Interviewer: A phenylalanine sits on a helix at this site on the target, the molybdopterin synthase sulfur carrier subunit from Pseudomonadota. The binder is a nanobody, numbered sequentially along its chain.

The target sequence is: MIQLRYFASLREQLGRDTEAIEPSAGATVAELRAFLCARGEPWAAALAPEQRILAAVNQEMARPDSGVADGDEVAFFPPVTGG

The starting nanobody is: EVQLVESGGGLVQAGGSLRLSCAASGFTVRTNIMGWYRQAPGKQRVVVASILSERLIYYSNSVKGRFTISRDNAKNTVYLQMNSLKPEDTAVYYCAKPEVSAGPSEFSMEIYWGQGTQVTVSS

The two are predicted to dock like this:
């Protein structure tokens, strides 16, 4: 399983702070974000391309093209803005 | 050029089944996020199901357990098997392809839509 974590205002917008999803071989941070957006609201607005959202994989800052593997923790959070 | 062509819609009585097809061209469905959305009269277009891989699938709560999204990579086609249909499932159903692009610190997404196929469920 991949463990997703949502922080600050993102947690508030989504109404949850964590969830587990099945891994997808070769998936990147960008692909996971896009898949979450494809669920529709509230994910579509919260994680929209227009939003400045940062990511970390296993507590290290990640790029959109960073890979994600089974057992990883992926955090999404806004920059500098308090929740 | 990306093209999505839906088919399989029609009129069906409550409790019945339909299978929608989305024939894709201009890209490979196997390596892309694919989805089904629907728009009921006077309502916004909403997600029904989406698939990133065989094990990573999303269903809206209103269809979970009744609908199944799948794909046939050899035919480059995505399916929506709809069982136990209800009048509230009446809508135009759209195949969708989110196009994902990533920059150094940003990502972008554009959704390509098919033309839609009408599903009408009579009581």
């Amino acid at each position: 399983m991949i463990q997703l974590r949502y922080f600050a205002s993102l947690r508030e917008q989504l109404g949850r702070d964590t969830e587990a999803i099945e891994p997808s071989a070769g998936a990147t941070v960008a692909e996971l974000r896009a898949f979450l957006c494809a669920r529709g609201e509230p994910w579509a607005a919260a994680l929209a391309p227009e939003q400045r959202i940062l990511a970390a994989v296993n507590q290290e800052m990640a790029r959109p093209d960073s890979g994600v593997a089974d057992g990883d923790e992926v955090a999404f959070f806004p920059p500098v803005t308090g929740g | 050029e990306v093209q999505l062509v839906e088919s399989g819609g029609g009129l069906v009585q409550a409790g019945g089944s339909l299978r929608l097809s989305c024939a894709a061209s201009g890209f490979t469905v196997r390596t892309n996020i694919m989805g089904w959305y629907r728009q009921a009269p006077g309502k916004q277009r909403v997600v029904v199901a989406s698939i990133l891989s065989e094990r990573l699938i999303y269903y809206s709560n209103s269809v979970k357990g009744r609908f199944t999204i799948s794909r046939d990579n050899a035919k480059n086609t995505v399916y929506l098997q709809m069982n136990s249909l209800k009048p509230e499932d009446t809508a135009v159903y759209y195949c969708a392809k989110p196009e994902v692009s990533a920059g150094p610190s940003e990502f972008s997404m554009e959704i390509y839509w098919g033309q839609g196929t009408q599903v009408t469920v009579s009581s």

What kind of evidence is there?

Designer: All the structures and effects on binding are computed predictions, with none measured at the bench. Each mutant is compared with the parent, the best design so far.

Interviewer: What do I33L in CDR1 and Y58T in CDR2 do?

Designer: They are predicted to be harmless but bring no gain, so the parent stays. Leu33 keeps target Ala34 and Phe35 and adds Ala38, while Thr58 keeps target Arg39 but loses Phe35. Nearby contacts also shift, and the gains and losses may cancel.

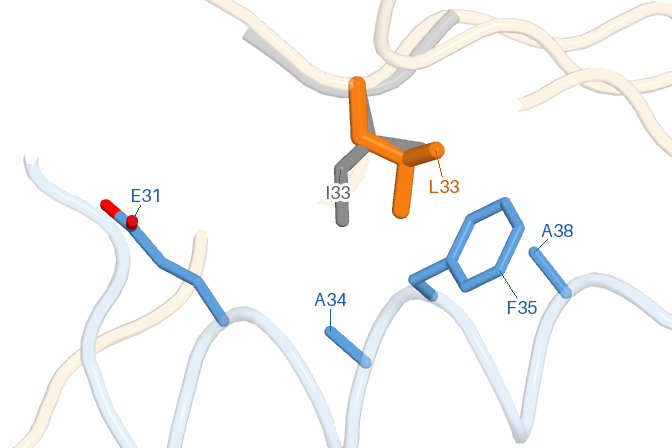
I33L is shown near target Ala34, Phe35 and Ala38, with the old side chain gray, the new orange and target residues blue. Only one of the repeated predictions is pictured each time, with dashes for its possible hydrogen bonds; the text counts only contacts that most of the models share.

Interviewer: And S108G with M109Y, in CDR3?

Designer: The mutant ranks level with the parent and is not kept. Position 108 only grazes target Pro49 either way. Tyr109 retains methionine's contacts with target Ala34 and Cys37 and reaches Pro49, without evident benefit.

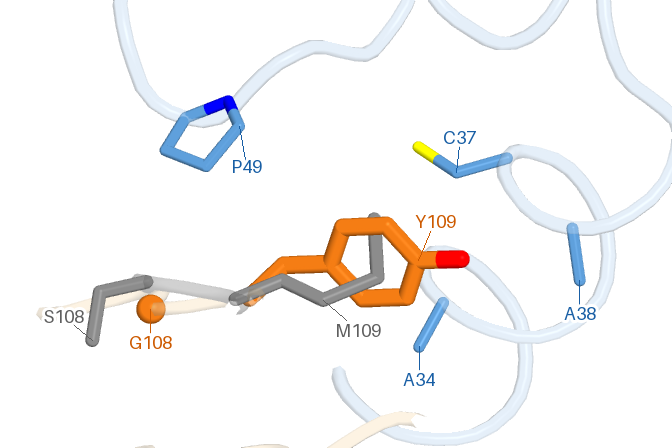
S108G and M109Y are shown near target Ala34, Cys37 and Pro49.

Interviewer: What about I33S with S50I in CDR2?

Designer: That ranks far lower. In the parent, Ile33 rests against target Ala34 and Phe35, while Ser50 skims Phe35 and Ala38. The mutant cannot be placed reliably, so its contacts cannot assign blame.

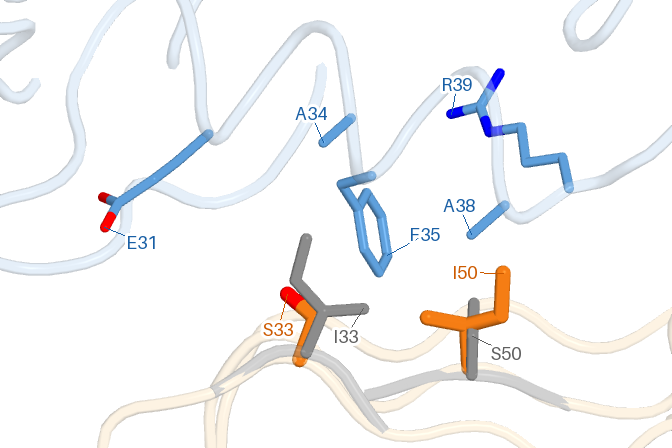
I33S and S50I are overlaid on the parent's pose near target Ala34, Phe35 and Ala38.

Interviewer: How about S53G in CDR2 with S108T?

Designer: This mutant ranks far higher and becomes the parent. The contacts do not explain why: position 53 still only brushes target Ser24, and position 108 target Pro49. Glycine might ease a loop turn, but neither substitution can be credited alone.

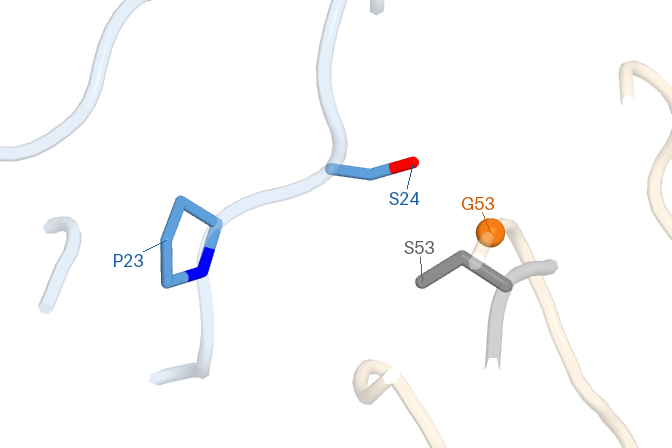
S53G is shown beside target Pro23 and Ser24.

Interviewer: What happens with R55G and L56I, also in CDR2?

Designer: Together they are predicted to be very harmful. The parent's Arg55 lies against target Glu22, and its Leu56 against target Ile21 and Phe35. The mutant has no dependable modelled arrangement to compare.

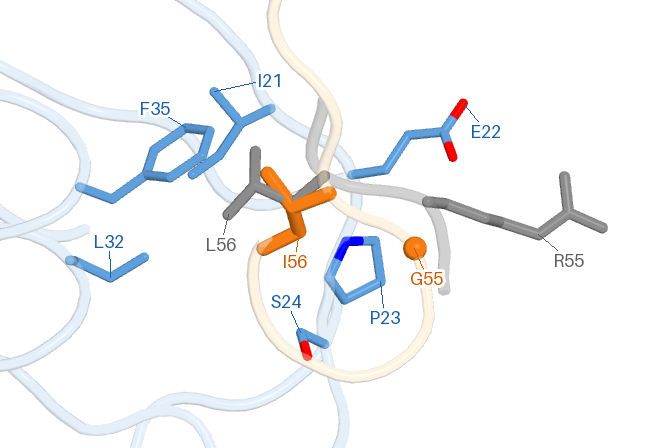
R55G and L56I are shown near target Ile21, Glu22 and Phe35.

Interviewer: And I33Y?

Designer: It ranks far lower, and its position on the target is uncertain. The space against target Ala34 and Phe35 accommodates isoleucine or leucine, but may be too tight for tyrosine's ring.

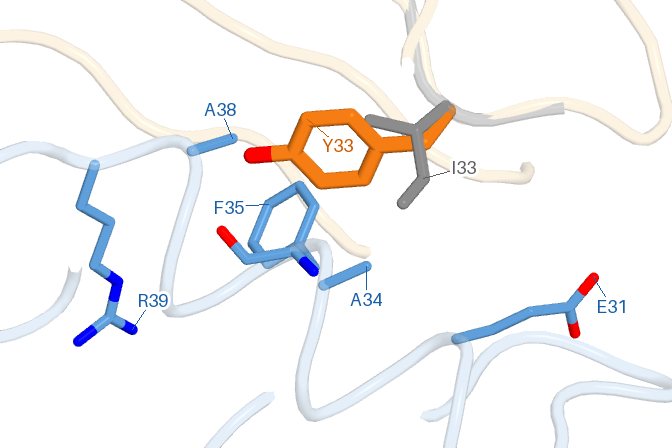
I33Y is overlaid on the parent's pose near target Ala34 and Phe35.

Interviewer: What does F107D do in CDR3?

Designer: It is predicted to be very harmful. The binder's Phe107 spans target Ala30, Arg33, Ala34 and Pro49, whereas aspartate yields no trustworthy placement. A short, charged side chain probably cannot cover that largely nonpolar patch, even with an arginine nearby.

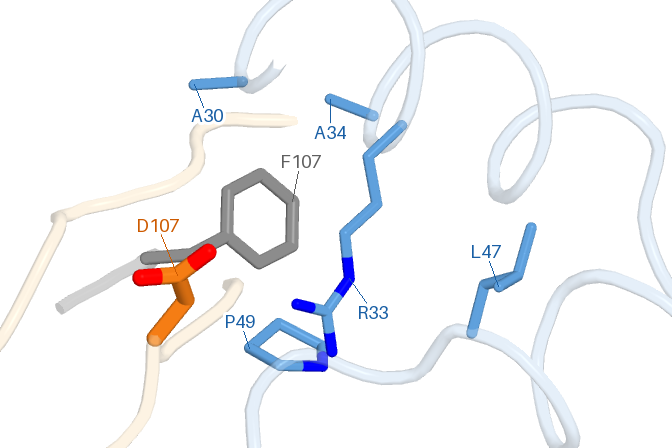
F107D is shown with target Ala30, Arg33, Ala34 and Pro49.

Interviewer: And F107L with its neighbour, E106R?

Designer: The pair ranks far lower. Leu107 keeps target Arg33 and Pro49 but loses both alanines, and Arg106 gives up glutamate's faint contact with target Pro64. Reduced coverage is a plausible cause, though the charge reversal could contribute.

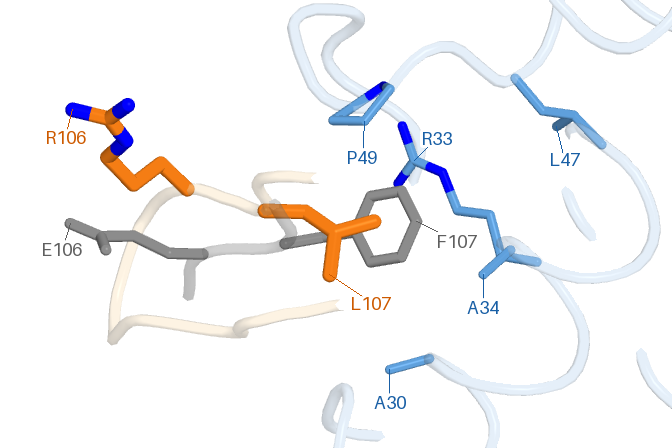
E106R and F107L are shown with target Ala30, Arg33, Ala34 and Pro49.

Interviewer: How does V100F, in the same loop, fare?

Designer: It ranks about the same, so valine stays. The ring keeps target Ala30 and Ala34 and adds Glu31. The binder's Met109 gains target Ala38, but its Phe107 loses target Ala30, suggesting that packing is merely redistributed.

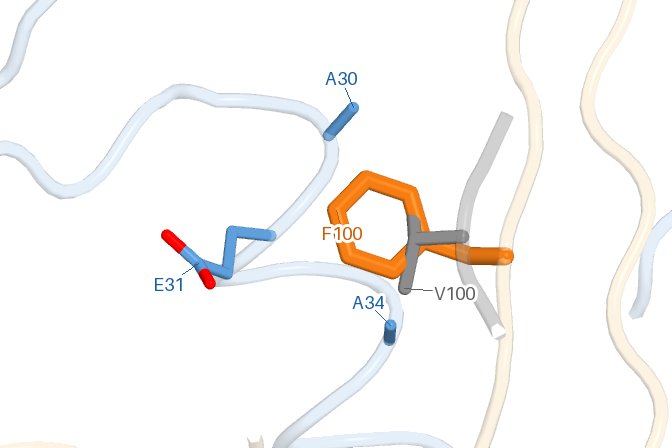
V100F is shown beside target Ala30, Glu31 and Ala34.

Interviewer: What about R55G alone?

Designer: Even alone, it is predicted to be very harmful. Arginine lies along target Glu22, which glycine hardly reaches. Losing that packing, and a positive charge near an acidic residue, may explain the drop.

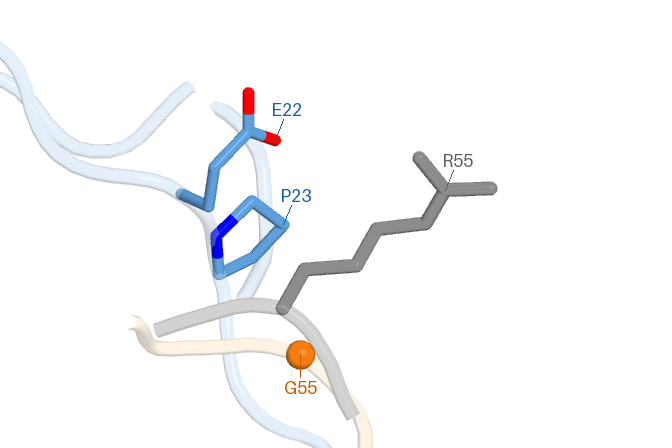
R55G is shown beside target Glu22 and Pro23.

Interviewer: And F107Y?

Designer: It ranks lower. Tyrosine keeps phenylalanine's contacts and adds a hydrogen bond to the backbone of target Ala34, so the contacts leave this unexplained. Perhaps removing the hydroxyl from water costs more than the bond repays.

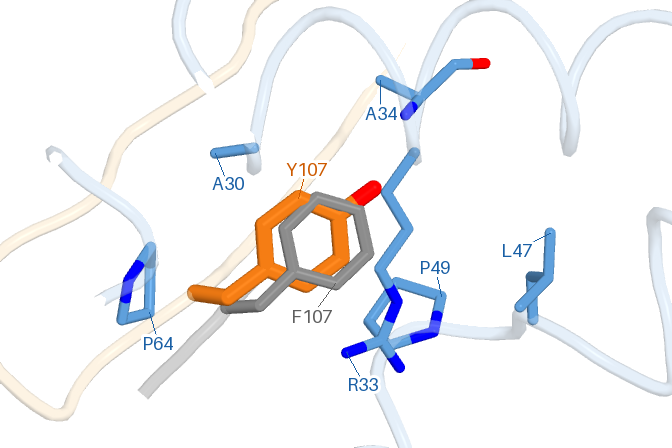
F107Y is shown with target Ala30, Arg33, Ala34 and Pro49.

Interviewer: What does L56S do?

Designer: It is predicted to be harmful. Serine hydrogen-bonds to the target's Ser24 and Glu22 backbone and still meets Phe35, but loses Ile21. The binder's Tyr58 also leaves target Phe35. The polar bonds apparently cannot replace the nonpolar packing.

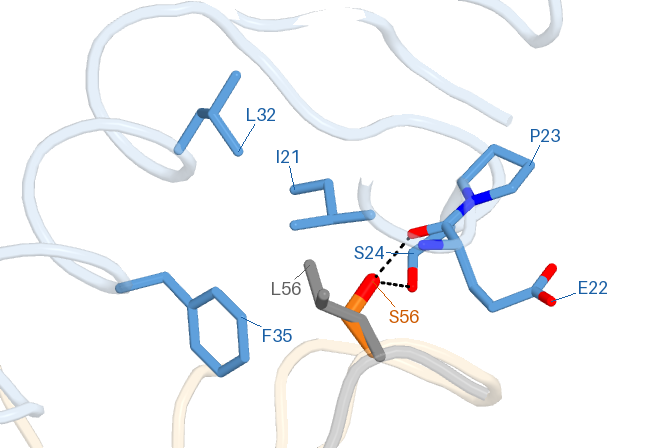
L56S is shown near target Ile21, Glu22, Ser24 and Phe35.

Interviewer: How about L52Q with L56M, both in CDR2?

Designer: That mutant ranks far lower. Met56 preserves contact with target Ile21 and Phe35. Gln52 keeps a backbone hydrogen bond to target Ser24 but loses leucine's packing against target Ser24, Glu31 and Phe35. This points toward position 52 without isolating it.

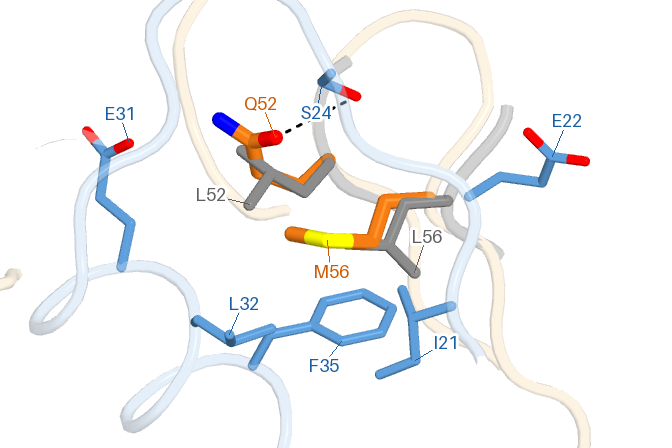
L52Q and L56M are shown near target Ile21, Ser24, Glu31 and Phe35.

Interviewer: And S50I alone?

Designer: It is predicted to be helpful and joins the parent. Where serine only skims target Phe35, isoleucine settles against Phe35, Ala38 and Arg39, probably filling a gap. The binder's Met109 also gains target Ala38. This casts suspicion on I33S in the earlier pairing, although the parent differs.

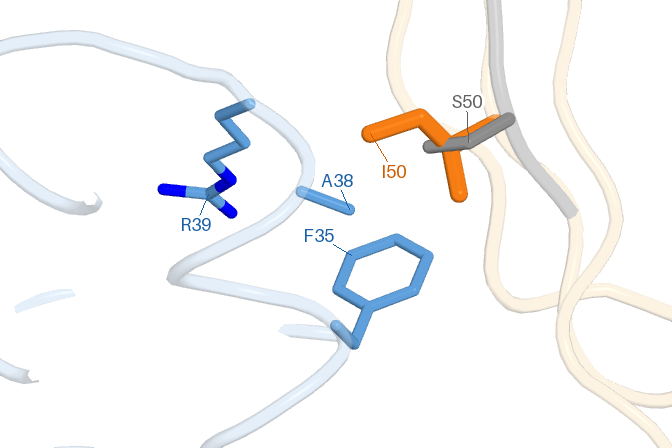
S50I is shown beside target Phe35, Ala38 and Arg39.

Interviewer: What happens with T31Q in CDR1 and L52N?

Designer: They rank far lower. Gln31 loses threonine's slight contact with target Glu31. Asn52 still meets target Phe35, but loses both the packing and the backbone hydrogen bond at target Ser24. Position 52 again seems to prefer leucine, though this is another paired change.

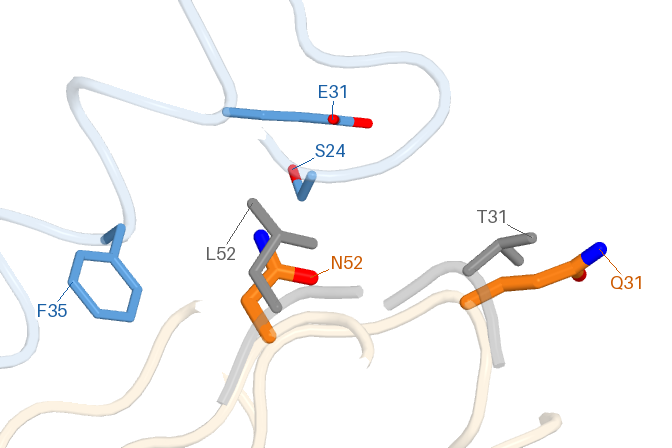
T31Q and L52N are shown near target Ser24, Glu31 and Phe35.

Interviewer: How does L56S fare with Ile50 in the binder?

Designer: It ranks lower here too. Serine forms hydrogen bonds with target Glu22 and Ser24 but again gives up Ile21, which strengthens the inference that this nonpolar contact matters.

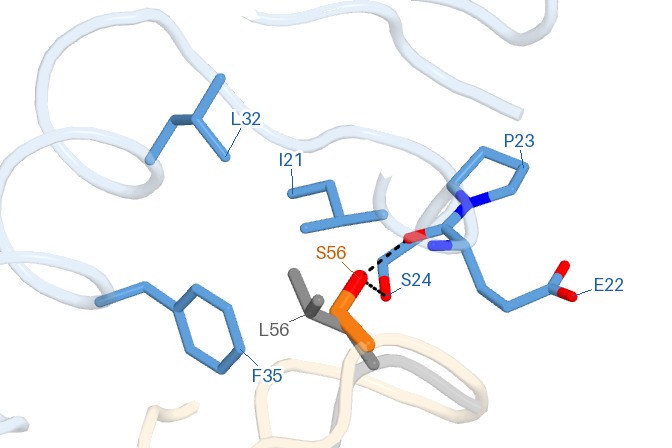
L56S is shown with target Ile21, Glu22, Ser24 and Phe35.

Interviewer: And L56S combined with M109Y?

Designer: The combination is predicted to be harmful. Tyr109 adds target Pro49 and trades packing against target Ala38 for a hydrogen bond to its backbone. Ser56 still lacks target Ile21, a loss that tyrosine apparently does not offset.

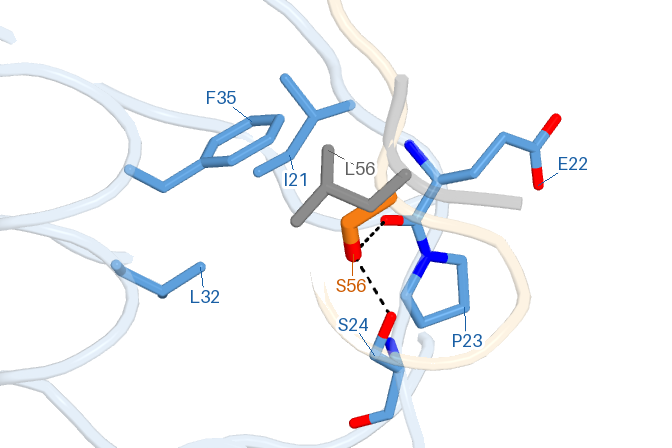
L56S in the double mutant is shown near target Ile21, Ser24 and Phe35.

Interviewer: What about I33L with F107L?

Designer: This ranks far lower. Leu33 preserves contact with target Ala34 and Phe35, but Leu107 again loses target Ala30 and Ala34, and the binder's Leu52 slips off target Phe35. Both mutants containing F107L drop sharply, making it the likelier cause.

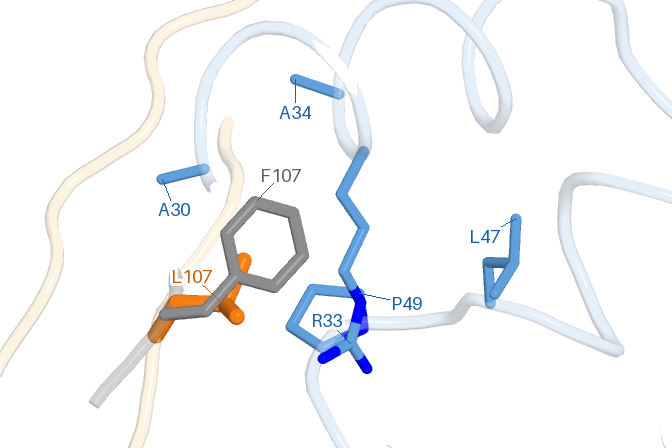
F107L is shown with target Ala30, Arg33, Ala34 and Pro49.

Interviewer: Which design is best overall?

Designer: The one carrying S50I, S53G and S108T. It ranks far higher than the start, with a confidently predicted interface.

Its sequence is: EVQLVESGGGLVQAGGSLRLSCAASGFTVRTNIMGWYRQAPGKQRVVVAIILGERLIYYSNSVKGRFTISRDNAKNTVYLQMNSLKPEDTAVYYCAKPEVSAGPSEFTMEIYWGQGTQVTVSS

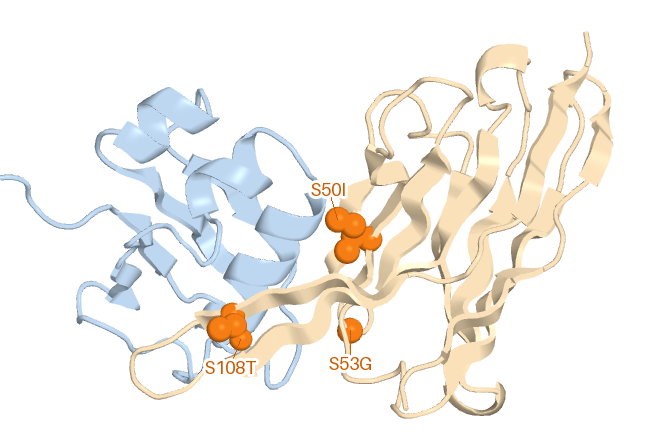
The final complex is shown with the target pale blue, the binder pale orange and the changed side chains as orange spheres.

Interviewer: So what does this target want from a binder?

Designer: The predictions favor closely fitted nonpolar cover over its helix. The binder's Ile33, Ile50, Leu52, Leu56 and Tyr58 surround target Phe35, with medium-sized aliphatic side chains suiting the first four positions. In CDR3, Phe107 covers target Ala30, Arg33, Ala34 and Pro49, and outranks aspartate, leucine and tyrosine there. Nearby Val100 and Met109 appear to tolerate aromatic replacements without gain.

At the edge, the predictions favor binder Arg55 against target Glu22, and Gly53 with Thr108 in the binder's loops. They disfavor tyrosine at 33, and probably serine there and polar amides at 52. They also argue against trading nonpolar fit for extra hydrogen bonds, as with serine at 56.